The target is an ANR family transcriptional regulator from Shewanella.

Target sequence: MMKTKKKVESTEYIRTASHAAEQERTGNYGIATLLWGQARQLASSITNYDWADSRMAFCNVRQQRK

Starting antibody Fv, numbered sequentially along each chain: VH: QVQLVQSGAEVKKPGSSVKVSCKASGGTIYYDSISWVRQAPGQGLEWMGWIMPLIDTTNYAQKFQGRVIITADESSNTAYMELNSLKSEDTAVYYCAKRGNVPDPSDPGNSIDALDIWGQGTMVTVSS VL: DIVLTQTPLSLPVSLGDQASISCRSSQSSLFSNGNSRFHWYLQKPGQSPKLLIYKASNRASGVPDRFSGSGSGTDFTLKISRVEAEDLGVYFCSQNSGGNRITFGAGTKLELK

Structure prediction before any mutation:
């Protein structure tokens, strides 16, 4: 039906997920958690939703460890 | 923890606009998704749209695209929904509701992805 | 948008009965794991909706264990093992698959016979 319309993620998803990944790579896990959470809500595909959700959970655990 | 308190009931004429406020207390809504959902008398729930204040992004249901404007003000911790060109079929209770964007504190690997906190509702009556 | 079809629309019960409510999604899809983007809400008379079950099977805080949710893919079920008077009201299923848009089922009114 409309499968082909769902193959491309929004500009907002791509930007937000890229920003989250950069914050994660630089160790800013608090900020990364928030950005991955927003990216998760923007995701159009289950693959990207699950990816962002997993990264959010990972960053959240990392920021809480001392 | 977070509580959402909405502005009072309104009576409007067809063709006019209404702006309903949704003030949060007990926590910020800046990092959340705030949705607006309406319910006509005796009817079900109808999602109108959401805002993500952190990234200043909105998403509107197609039915309301062009008529609804959802905004948020970080300093007052308040979200707003404005509906334009009102008709009698817009008579409804309008709810704001938040969707938490961070993992559940009791289970960091399992986030709530649902509308977990709702405002009390605002009755908007549109009549000539 | 994804259409959710609830059945039944009205469910008359006696107190103590088991109740079962179904919700079917218009898209047969694995976009979500089925459990992460499907939710149930209860609206008691005169009240705002309240979250009951999130991600198909997780009870929200304060929800009694007589409520259980199950399902995946396109078919989801809410069960109440023993209906109590405080359970009466309208039950809505909801989904936010695709991450962007929320839709609700039409509602199931749980009411006394």
């Amino acid at each position: 039906m409309m499968k082909t319309k769902k193959k491309v993620e929004s500009t907002e998803y791509i930007r937000t997920a890229s920003h989250a990944a950069e914050q994660e790579r630089t160790g800013n896990y608090g900020i990364a958690t928030l950005l991955w959470g927003q990216a998760r809500q923007l995701a159009s595909s289950i693959t990207n939703y699950d990816w962002a959700d997993s990264r959010m959970a990972f960053c959240n655990v990392r920021q809480q460890r001392k | 923890q977070v509580q959402l308190v909405q502005s009072g009931a309104e009576v409007k004429k067809p063709g006019s606009s209404v702006k309903v406020s949704c003030k949060a207390s007990g926590g910020t809504i800046y990092y959340d998704s705030i949705s607006w959902v309406r319910q006509a008398p005796g009817q079900g729930l109808e999602w109108m749209g959401w805002i993500m204040p952190l990234i200043d992004t909105t998403n509107y249901a197609q039915k309301f695209q062009g008529r609804v404007i959802i905004t948020a003000d970080e300093s007052s911790n308040t979200a707003y929904m404005e509906l334009n060109s009102l008709k009698s079929e817009d008579t409804a209770v309008y709810y704001c509701a938040k969707r938490g964007n961070v993992p559940d504190p009791s289970d960091p690997g399992n986030s709530i992805d649902a509308l977990d906190i709702w405002g009390q509702g605002t009755m908007v009556t549109v009549s000539s | 948008d994804i259409v959710l079809t609830q059945t039944p629309l009205s469910l008359p019960v006696s107190l103590g009965d088991q109740a079962s409510i179904s919700c079917r999604s218009s898209q047969s899809s694995l976009f979500s794991n089925g459990n992460s983007r499907f939710h149930w809400y209860l609206q008691k008379p005169g009240q705002s909706p309240k979250l009951l079950i999130y991600k198909a099977s997780n009870r929200a805080s304060g929800v009694p264990d007589r409520f259980s949710g199950s399902g995946s893919g396109t078919d989801f079920t809410l069960k109440i093992s023993r209906v109590e008077a405080e359970d009466l009201g309208v039950y809505f299923c909801s989904q936010n698959s695709g991450g962007n848009r929320i839709t609700f089922g039409a509602g199931t009114k749980l009411e006394l016979k």

Every structure and outcome here is computed by a prediction model, and no binding was measured.

Are heavy Asp32Leu and Asp113Leu positive, negative or null for affinity? Negative, the prediction says, and the working design stays the starting one. In CDR-H3, Asp113 forms a salt bridge with target Arg40 and a hydrogen bond with target Tyr49, neither possible for leucine. Asp32 in CDR-H1 only grazes target Gln38. The variant has no reliable pose, so blame is hard to assign.

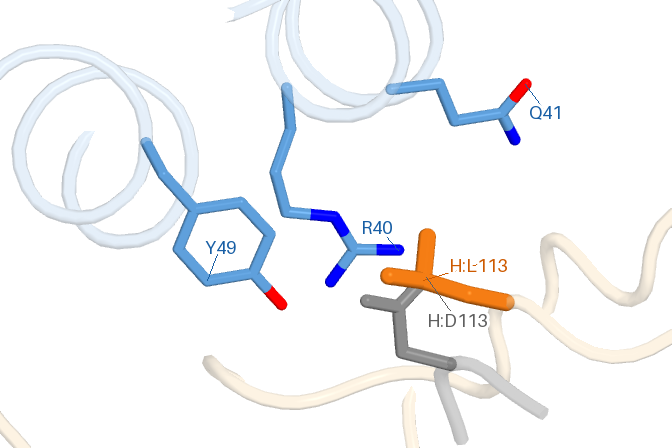
Heavy Asp113Leu near target Arg40, Gln41 and Tyr49, with the old side chain gray, the new one orange and the target blue. Dashes in these pictures mark polar contacts in a single prediction; the text follows the consensus of the predictions, so the two can differ.

Are heavy Asp113Gln and light Arg37Lys likely to reinforce the interaction? No, it is likely left as is, and neither is kept. Gln113 only brushes target Arg40, while Lys37 in CDR-L1 rests against target Tyr49 as arginine did. New contacts, from heavy Leu54 to target Leu35 and light Phe31 to target Tyr49, may offset the lost salt bridge.

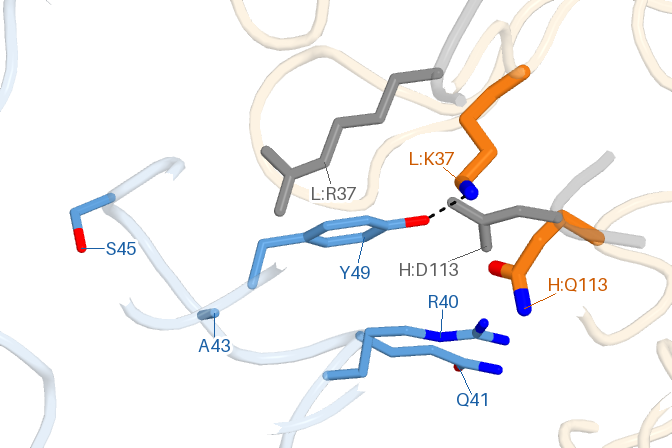
Heavy Asp113Gln and light Arg37Lys with target Arg40, Gln41 and Tyr49.

Do heavy Asp113Asn and light Ser32Gly do anything to binding? Yes, they are predicted to weaken it, and are dropped. Asparagine removes the charge facing target Arg40, and glycine removes a CDR-L1 side chain that skims target Ile46. No dependable pose emerges. Since glutamine at 113 was tolerated, charge loss alone is an incomplete explanation.

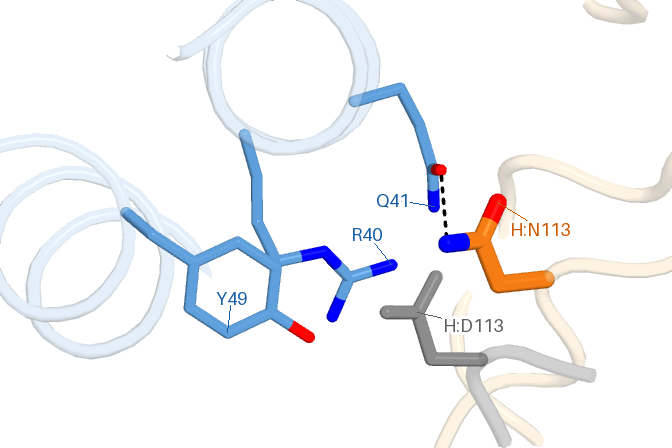
Heavy Asp113Asn beside target Arg40, Gln41 and Tyr49.

What do heavy Met52Arg and light Arg37Tyr mean for complex formation? It is predicted to be strongly disfavoured, so both are discarded. Met52 in CDR-H2 nestles against target Gln38, Gln41 and Leu42, and light Arg37 lies against target Tyr49. The model cannot place the variant with confidence. Burying a charge where methionine sat is one plausible cost.

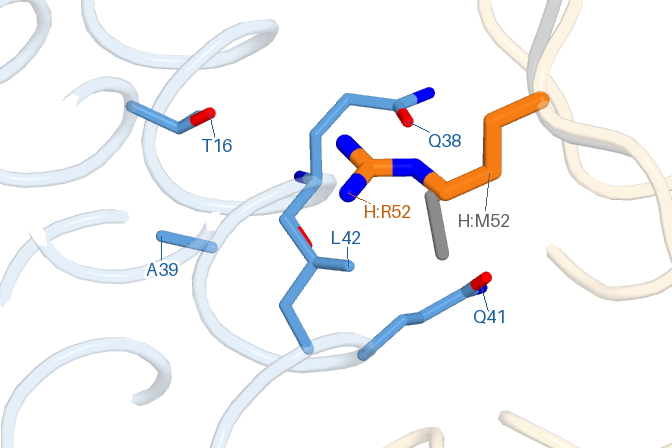
Heavy Met52Arg, overlaid on the earlier pose, with target Gln38, Gln41 and Leu42.

Should heavy Asp113Arg with light Gly99Ala count as a gain-of-binding variant? No, it is predicted to lose binding and is set aside. Light Gly99 in CDR-L3 has no stable contact to give up, whereas heavy Arg113 would bring a positive charge toward target Arg40. Repulsion is a reasonable guess, though the pose is too uncertain to show it.

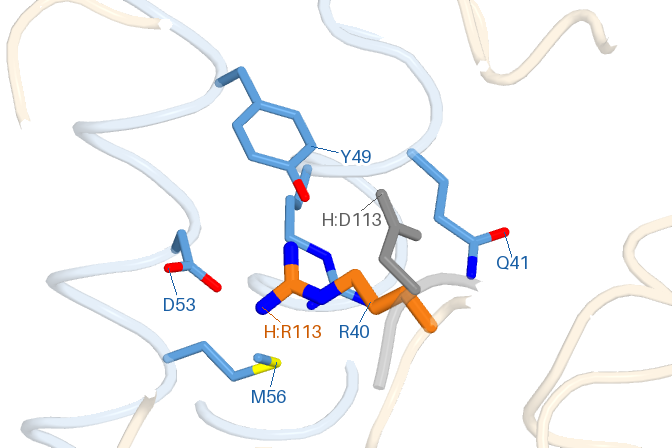
Heavy Asp113Arg, overlaid on the earlier pose, with target Arg40, Tyr49 and Asp53.

Are heavy Pro103Phe and light Gly99Tyr bad news for binding? Yes, very bad news in the prediction, and neither is retained. Pro103 in CDR-H3 fits against target Met56 and Asn60. Two large rings replace a loop-stiffening proline and a tiny glycine, which may distort or crowd the loops, but there is no trustworthy pose to check.

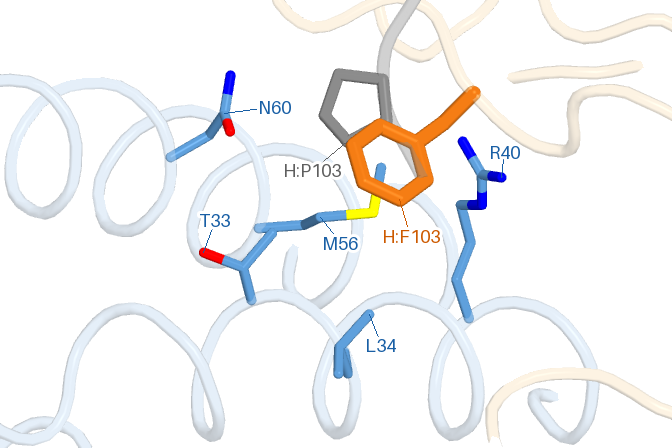
Heavy Pro103Phe near target Thr33, Met56 and Asn60.

How do heavy Asn101Ile and light Asn100Leu rate for affinity? Null, most likely, so the working design stands. Heavy 101 gives up its hydrogen bond to target Gln41 and its contact with target Gly37. In return, light Leu100 settles against target Leu42, which asparagine only grazed, and heavy Trp50 meets target Gln41. Polar loss and hydrophobic gain may cancel.

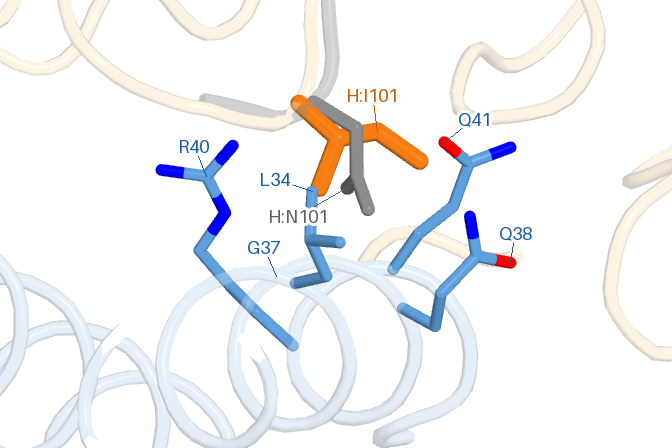
Heavy Asn101Ile with target Gly37, Gln38 and Gln41.

Is the interaction likely to be reinforced by heavy Val102Tyr and Ser111Asp? Yes, likely greatly reinforced, and both CDR-H3 mutations enter the working design. Tyr102 lies against target Leu34, which valine hardly reached. Ser111 hydrogen-bonded to target Arg40 and Asp53, whereas Asp111 takes over the Arg40 salt bridge from heavy Asp113. Heavy Asn101 now hydrogen-bonds to target Gln38 and, through its backbone, to Arg40, while light Arg37 replaces it at target Gln41. Better hydrophobic cover and this rearranged polar network may both contribute.

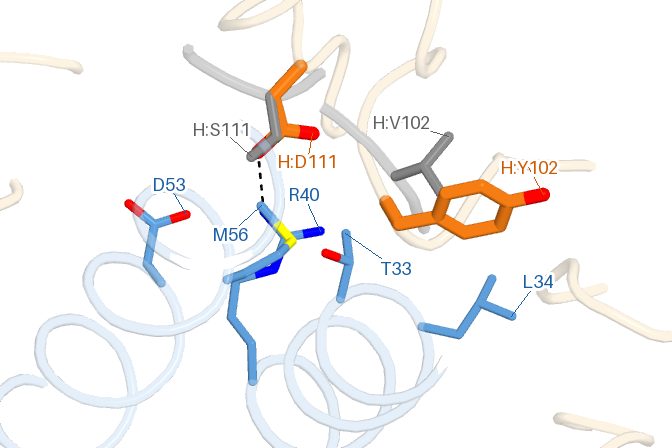
Heavy Ser111Asp and Val102Tyr with target Leu34, Arg40 and Asp53.

Do light Leu30His and Ser32Thr affect binding at all? Not really, they are predicted to be neutral and are left behind. His30 makes fuller contact with target Ile46 than leucine did, but Thr32 loses the hydrogen bonds that Ser32 now makes to target Asp50. Bonds from heavy Asn101 to target Gln38 and light Gly99 to target Ala43 also go, so the extra packing may merely compensate.

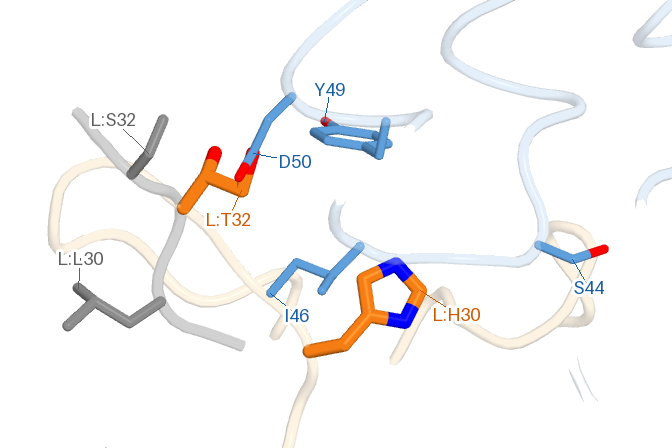
Light Ser32Thr and Leu30His with target Ile46, Tyr49 and Asp50.

What happens to complex formation with heavy Asp104Ser and light Gly99Asp? It is predicted to be heavily disfavoured, and both are rejected. Light Gly99 forms a backbone-to-backbone hydrogen bond with Ala43 in a target loop, and aspartate only skims that loop. Heavy Ser104 adds just glancing contacts with target Asn60 and Gln64, while heavy Asn101 loses its bonds to target Gln38 and Arg40. A close backbone approach may leave little room for aspartate.

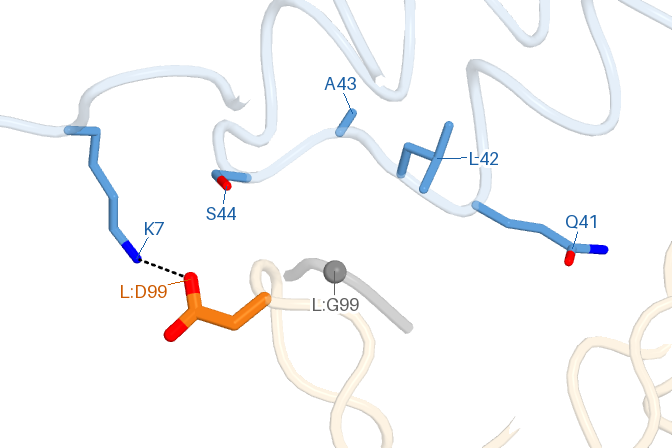
Light Gly99Asp beside target Leu42, Ala43 and Ser44.

Do heavy Tyr102Phe and Gly109Ala make a gain-of-binding variant? No, predicted binding is neutral, and the working design is unchanged. The ring at 102 moves from target Leu34 to Met56, and position 109 has no lasting contact either way. Heavy Asn101 loses its bonds to target Gln38 and Arg40, while heavy Asp111 gains one to target Tyr49. The tyrosine hydroxyl seems dispensable.

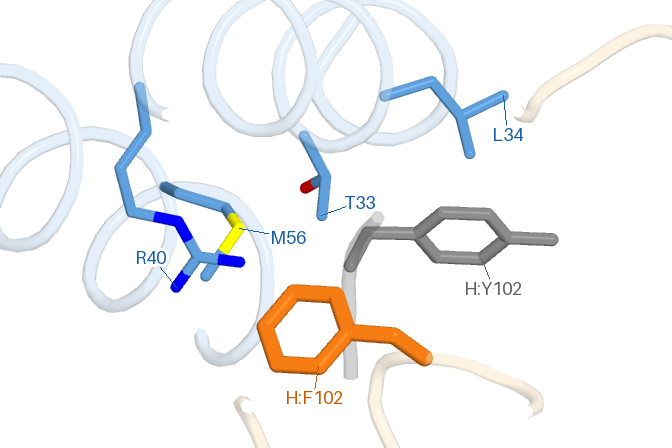
Heavy Tyr102Phe with target Leu34 and Met56.

Are heavy Arg99Tyr and light Arg37Glu bad news for binding? Yes, the predicted loss is large, and both are dropped. Heavy Tyr99 touches target Gln41 as arginine did, but light Glu37 swaps a hydrogen bond to Gln41 for one to target Tyr49. Heavy Asn101 loses its backbone bond to target Arg40, although heavy Asp113 regains its salt bridge. These exchanges do not readily explain so steep a fall.

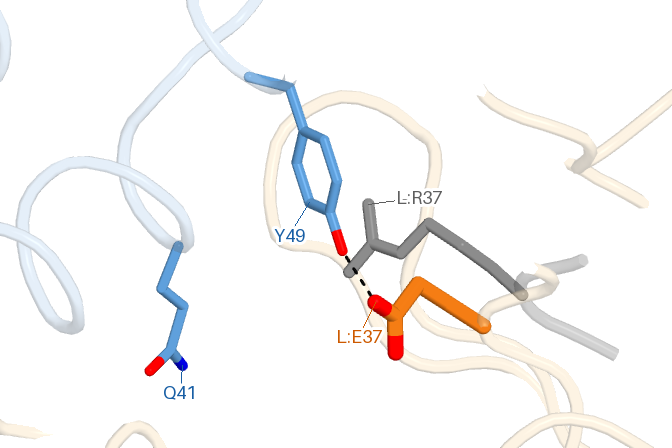
Light Arg37Glu with target Gln41 and Tyr49.

Are heavy Ile55Val and light Gly99Ala positive, negative or null for affinity? Positive, most likely, and both join the working design. The shorter Val55 in CDR-H2 keeps contact with target Gln38, while heavy Thr57 takes up target Leu42. Light Ala99 preserves the backbone bond to target Ala43, perhaps while steadying the loop. Its earlier failure alongside heavy Asp113Arg may therefore reflect that partner or the older design.

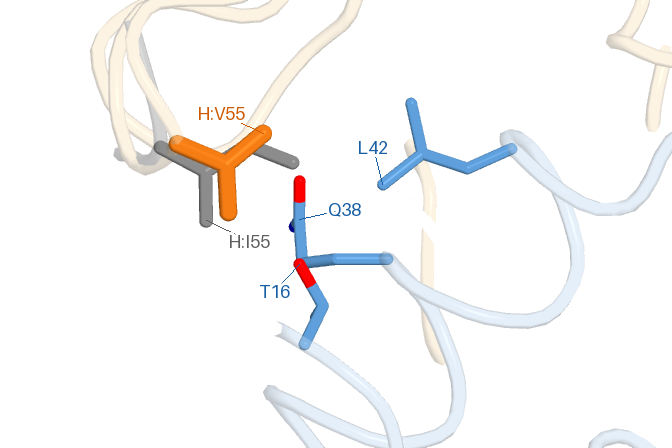
Heavy Ile55Val near target Thr16, Gln38 and Leu42.

Will light Phe31Trp and Asn35Trp reinforce the interaction? No, it is likely undermined, and neither is carried forward. These CDR-L1 positions had only faint contacts, but now both tryptophans reach target Tyr49, and Trp31 also covers target Ile46. The pose shifts, however. Heavy Val55 leaves target Gln38 and heavy Thr57 leaves target Glu12 and Leu42. Despite new hydrogen bonds, the added bulk may cost more than it gains.

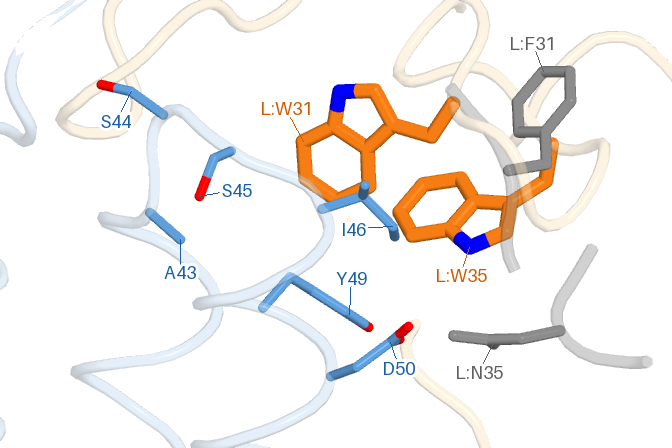
Light Phe31Trp and Asn35Trp with target Ile46, Tyr49 and Asp50.

Do heavy Tyr31Met and light Gly98Thr do anything to binding? Yes, they are predicted to weaken it sharply, and are discarded. Met31 in CDR-H1 keeps tyrosine's contact with target Leu34 and backbone bond to target Gln38. Thr98 in CDR-L3 meets target Ser44 and Ser45 more fully than glycine did. The cost may lie elsewhere, as heavy Arg99 leaves target Gln41 and approaches the like-charged target Arg40.

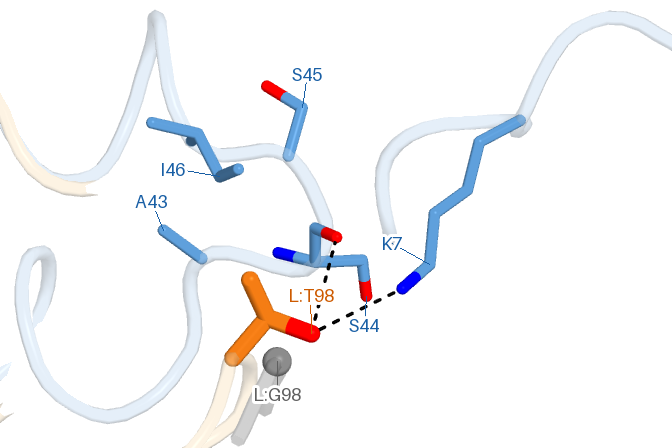
Light Gly98Thr beside target Ser44, Ser45 and Ile46.

How should light Phe31Arg and Gly98Val affect complex formation? It is predicted to be favoured, and both pass into the working design. Arg31 lies along target Ile46 and Tyr49, where phenylalanine only brushed Ile46. Val98 fills in against target Ser44, Ser45 and Ile46. Light Asn33 gains a hydrogen bond to target Asp53, though heavy Val55 leaves target Gln38. A flexible chain and a compact hydrophobic group may suit this patch, but their shares cannot be separated.

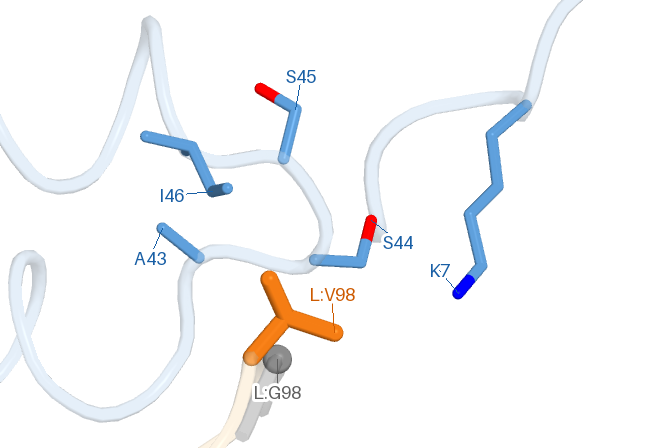
Light Gly98Val with target Ser44, Ser45 and Ile46.

Is heavy Tyr102Gln with Pro103Val a gain-of-binding variant? No, it is predicted to lose a great deal of binding and is not kept. Tyr102 covers target Leu34, and Pro103 sits against target Thr33, Met56 and Asn60. Neither replacement holds a contact, and heavy Asn101 loses target Gln38. Heavy Pro108 reaches target Ala57 and Asn60 instead, suggesting that the ring and proline help hold CDR-H3 in place.

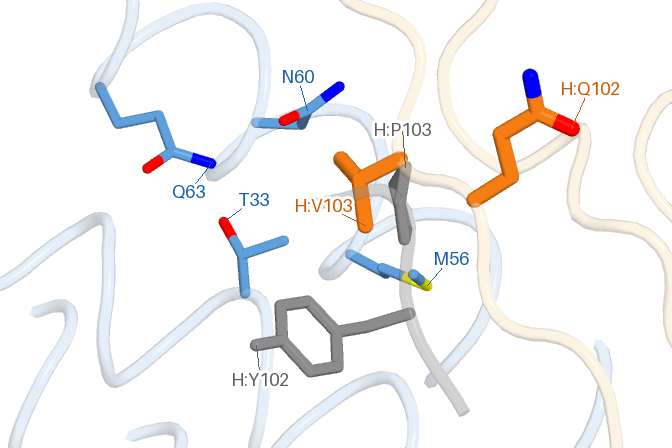
Heavy Tyr102Gln and Pro103Val, with the old binder overlaid on the new pose, near target Thr33, Met56 and Asn60.

The best design combines heavy Ile55Val, Val102Tyr and Ser111Asp with light Phe31Arg, Gly98Val and Gly99Ala. It is predicted to bind far better than the start, with a confidently modelled interface.

Its sequence: VH: QVQLVQSGAEVKKPGSSVKVSCKASGGTIYYDSISWVRQAPGQGLEWMGWIMPLVDTTNYAQKFQGRVIITADESSNTAYMELNSLKSEDTAVYYCAKRGNYPDPSDPGNDIDALDIWGQGTMVTVSS VL: DIVLTQTPLSLPVSLGDQASISCRSSQSSLRSNGNSRFHWYLQKPGQSPKLLIYKASNRASGVPDRFSGSGSGTDFTLKISRVEAEDLGVYFCSQNSVANRITFGAGTKLELK

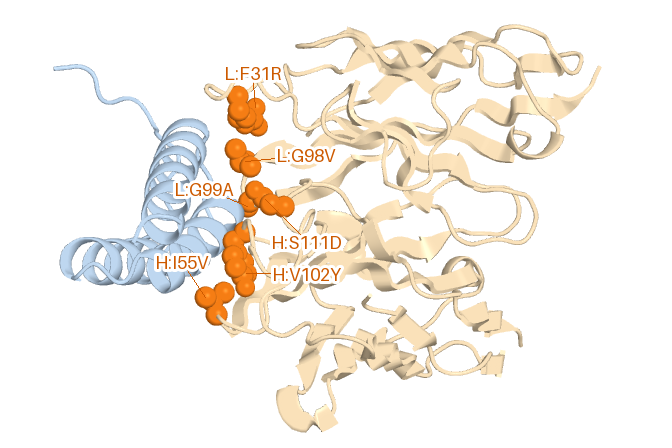
The whole final complex, with the target pale blue, the binder pale orange and side chains that differ from the start as orange spheres.

In the heavy chain, the predictions favour an aromatic ring at 102 near target Leu34 or Met56, proline at 103, and aspartate at 111 paired with target Arg40. Tyr31 adds cover for target Leu34, while Met52 and its uncharged CDR-H2 neighbours fit around target Gln38 and Leu42. Arg99 and Asn101 meet target Gln41, with Asn101 also supplying hydrogen bonds.

In the light chain, they favour valine at 98 and arginine at 31 around target Ile46, and a small residue at 99 for the backbone bond to target Ala43. Polar Ser32 and Asn33 serve target Asp50 and Asp53, and Arg37 spans target Gln41 and Tyr49.

They argue against positive charge near target Arg40 or at heavy 52, bulk or acid at light 99, paired tryptophans in CDR-L1, and replacing heavy Pro103. Because every round pairs two mutations, these single-position preferences remain inferences.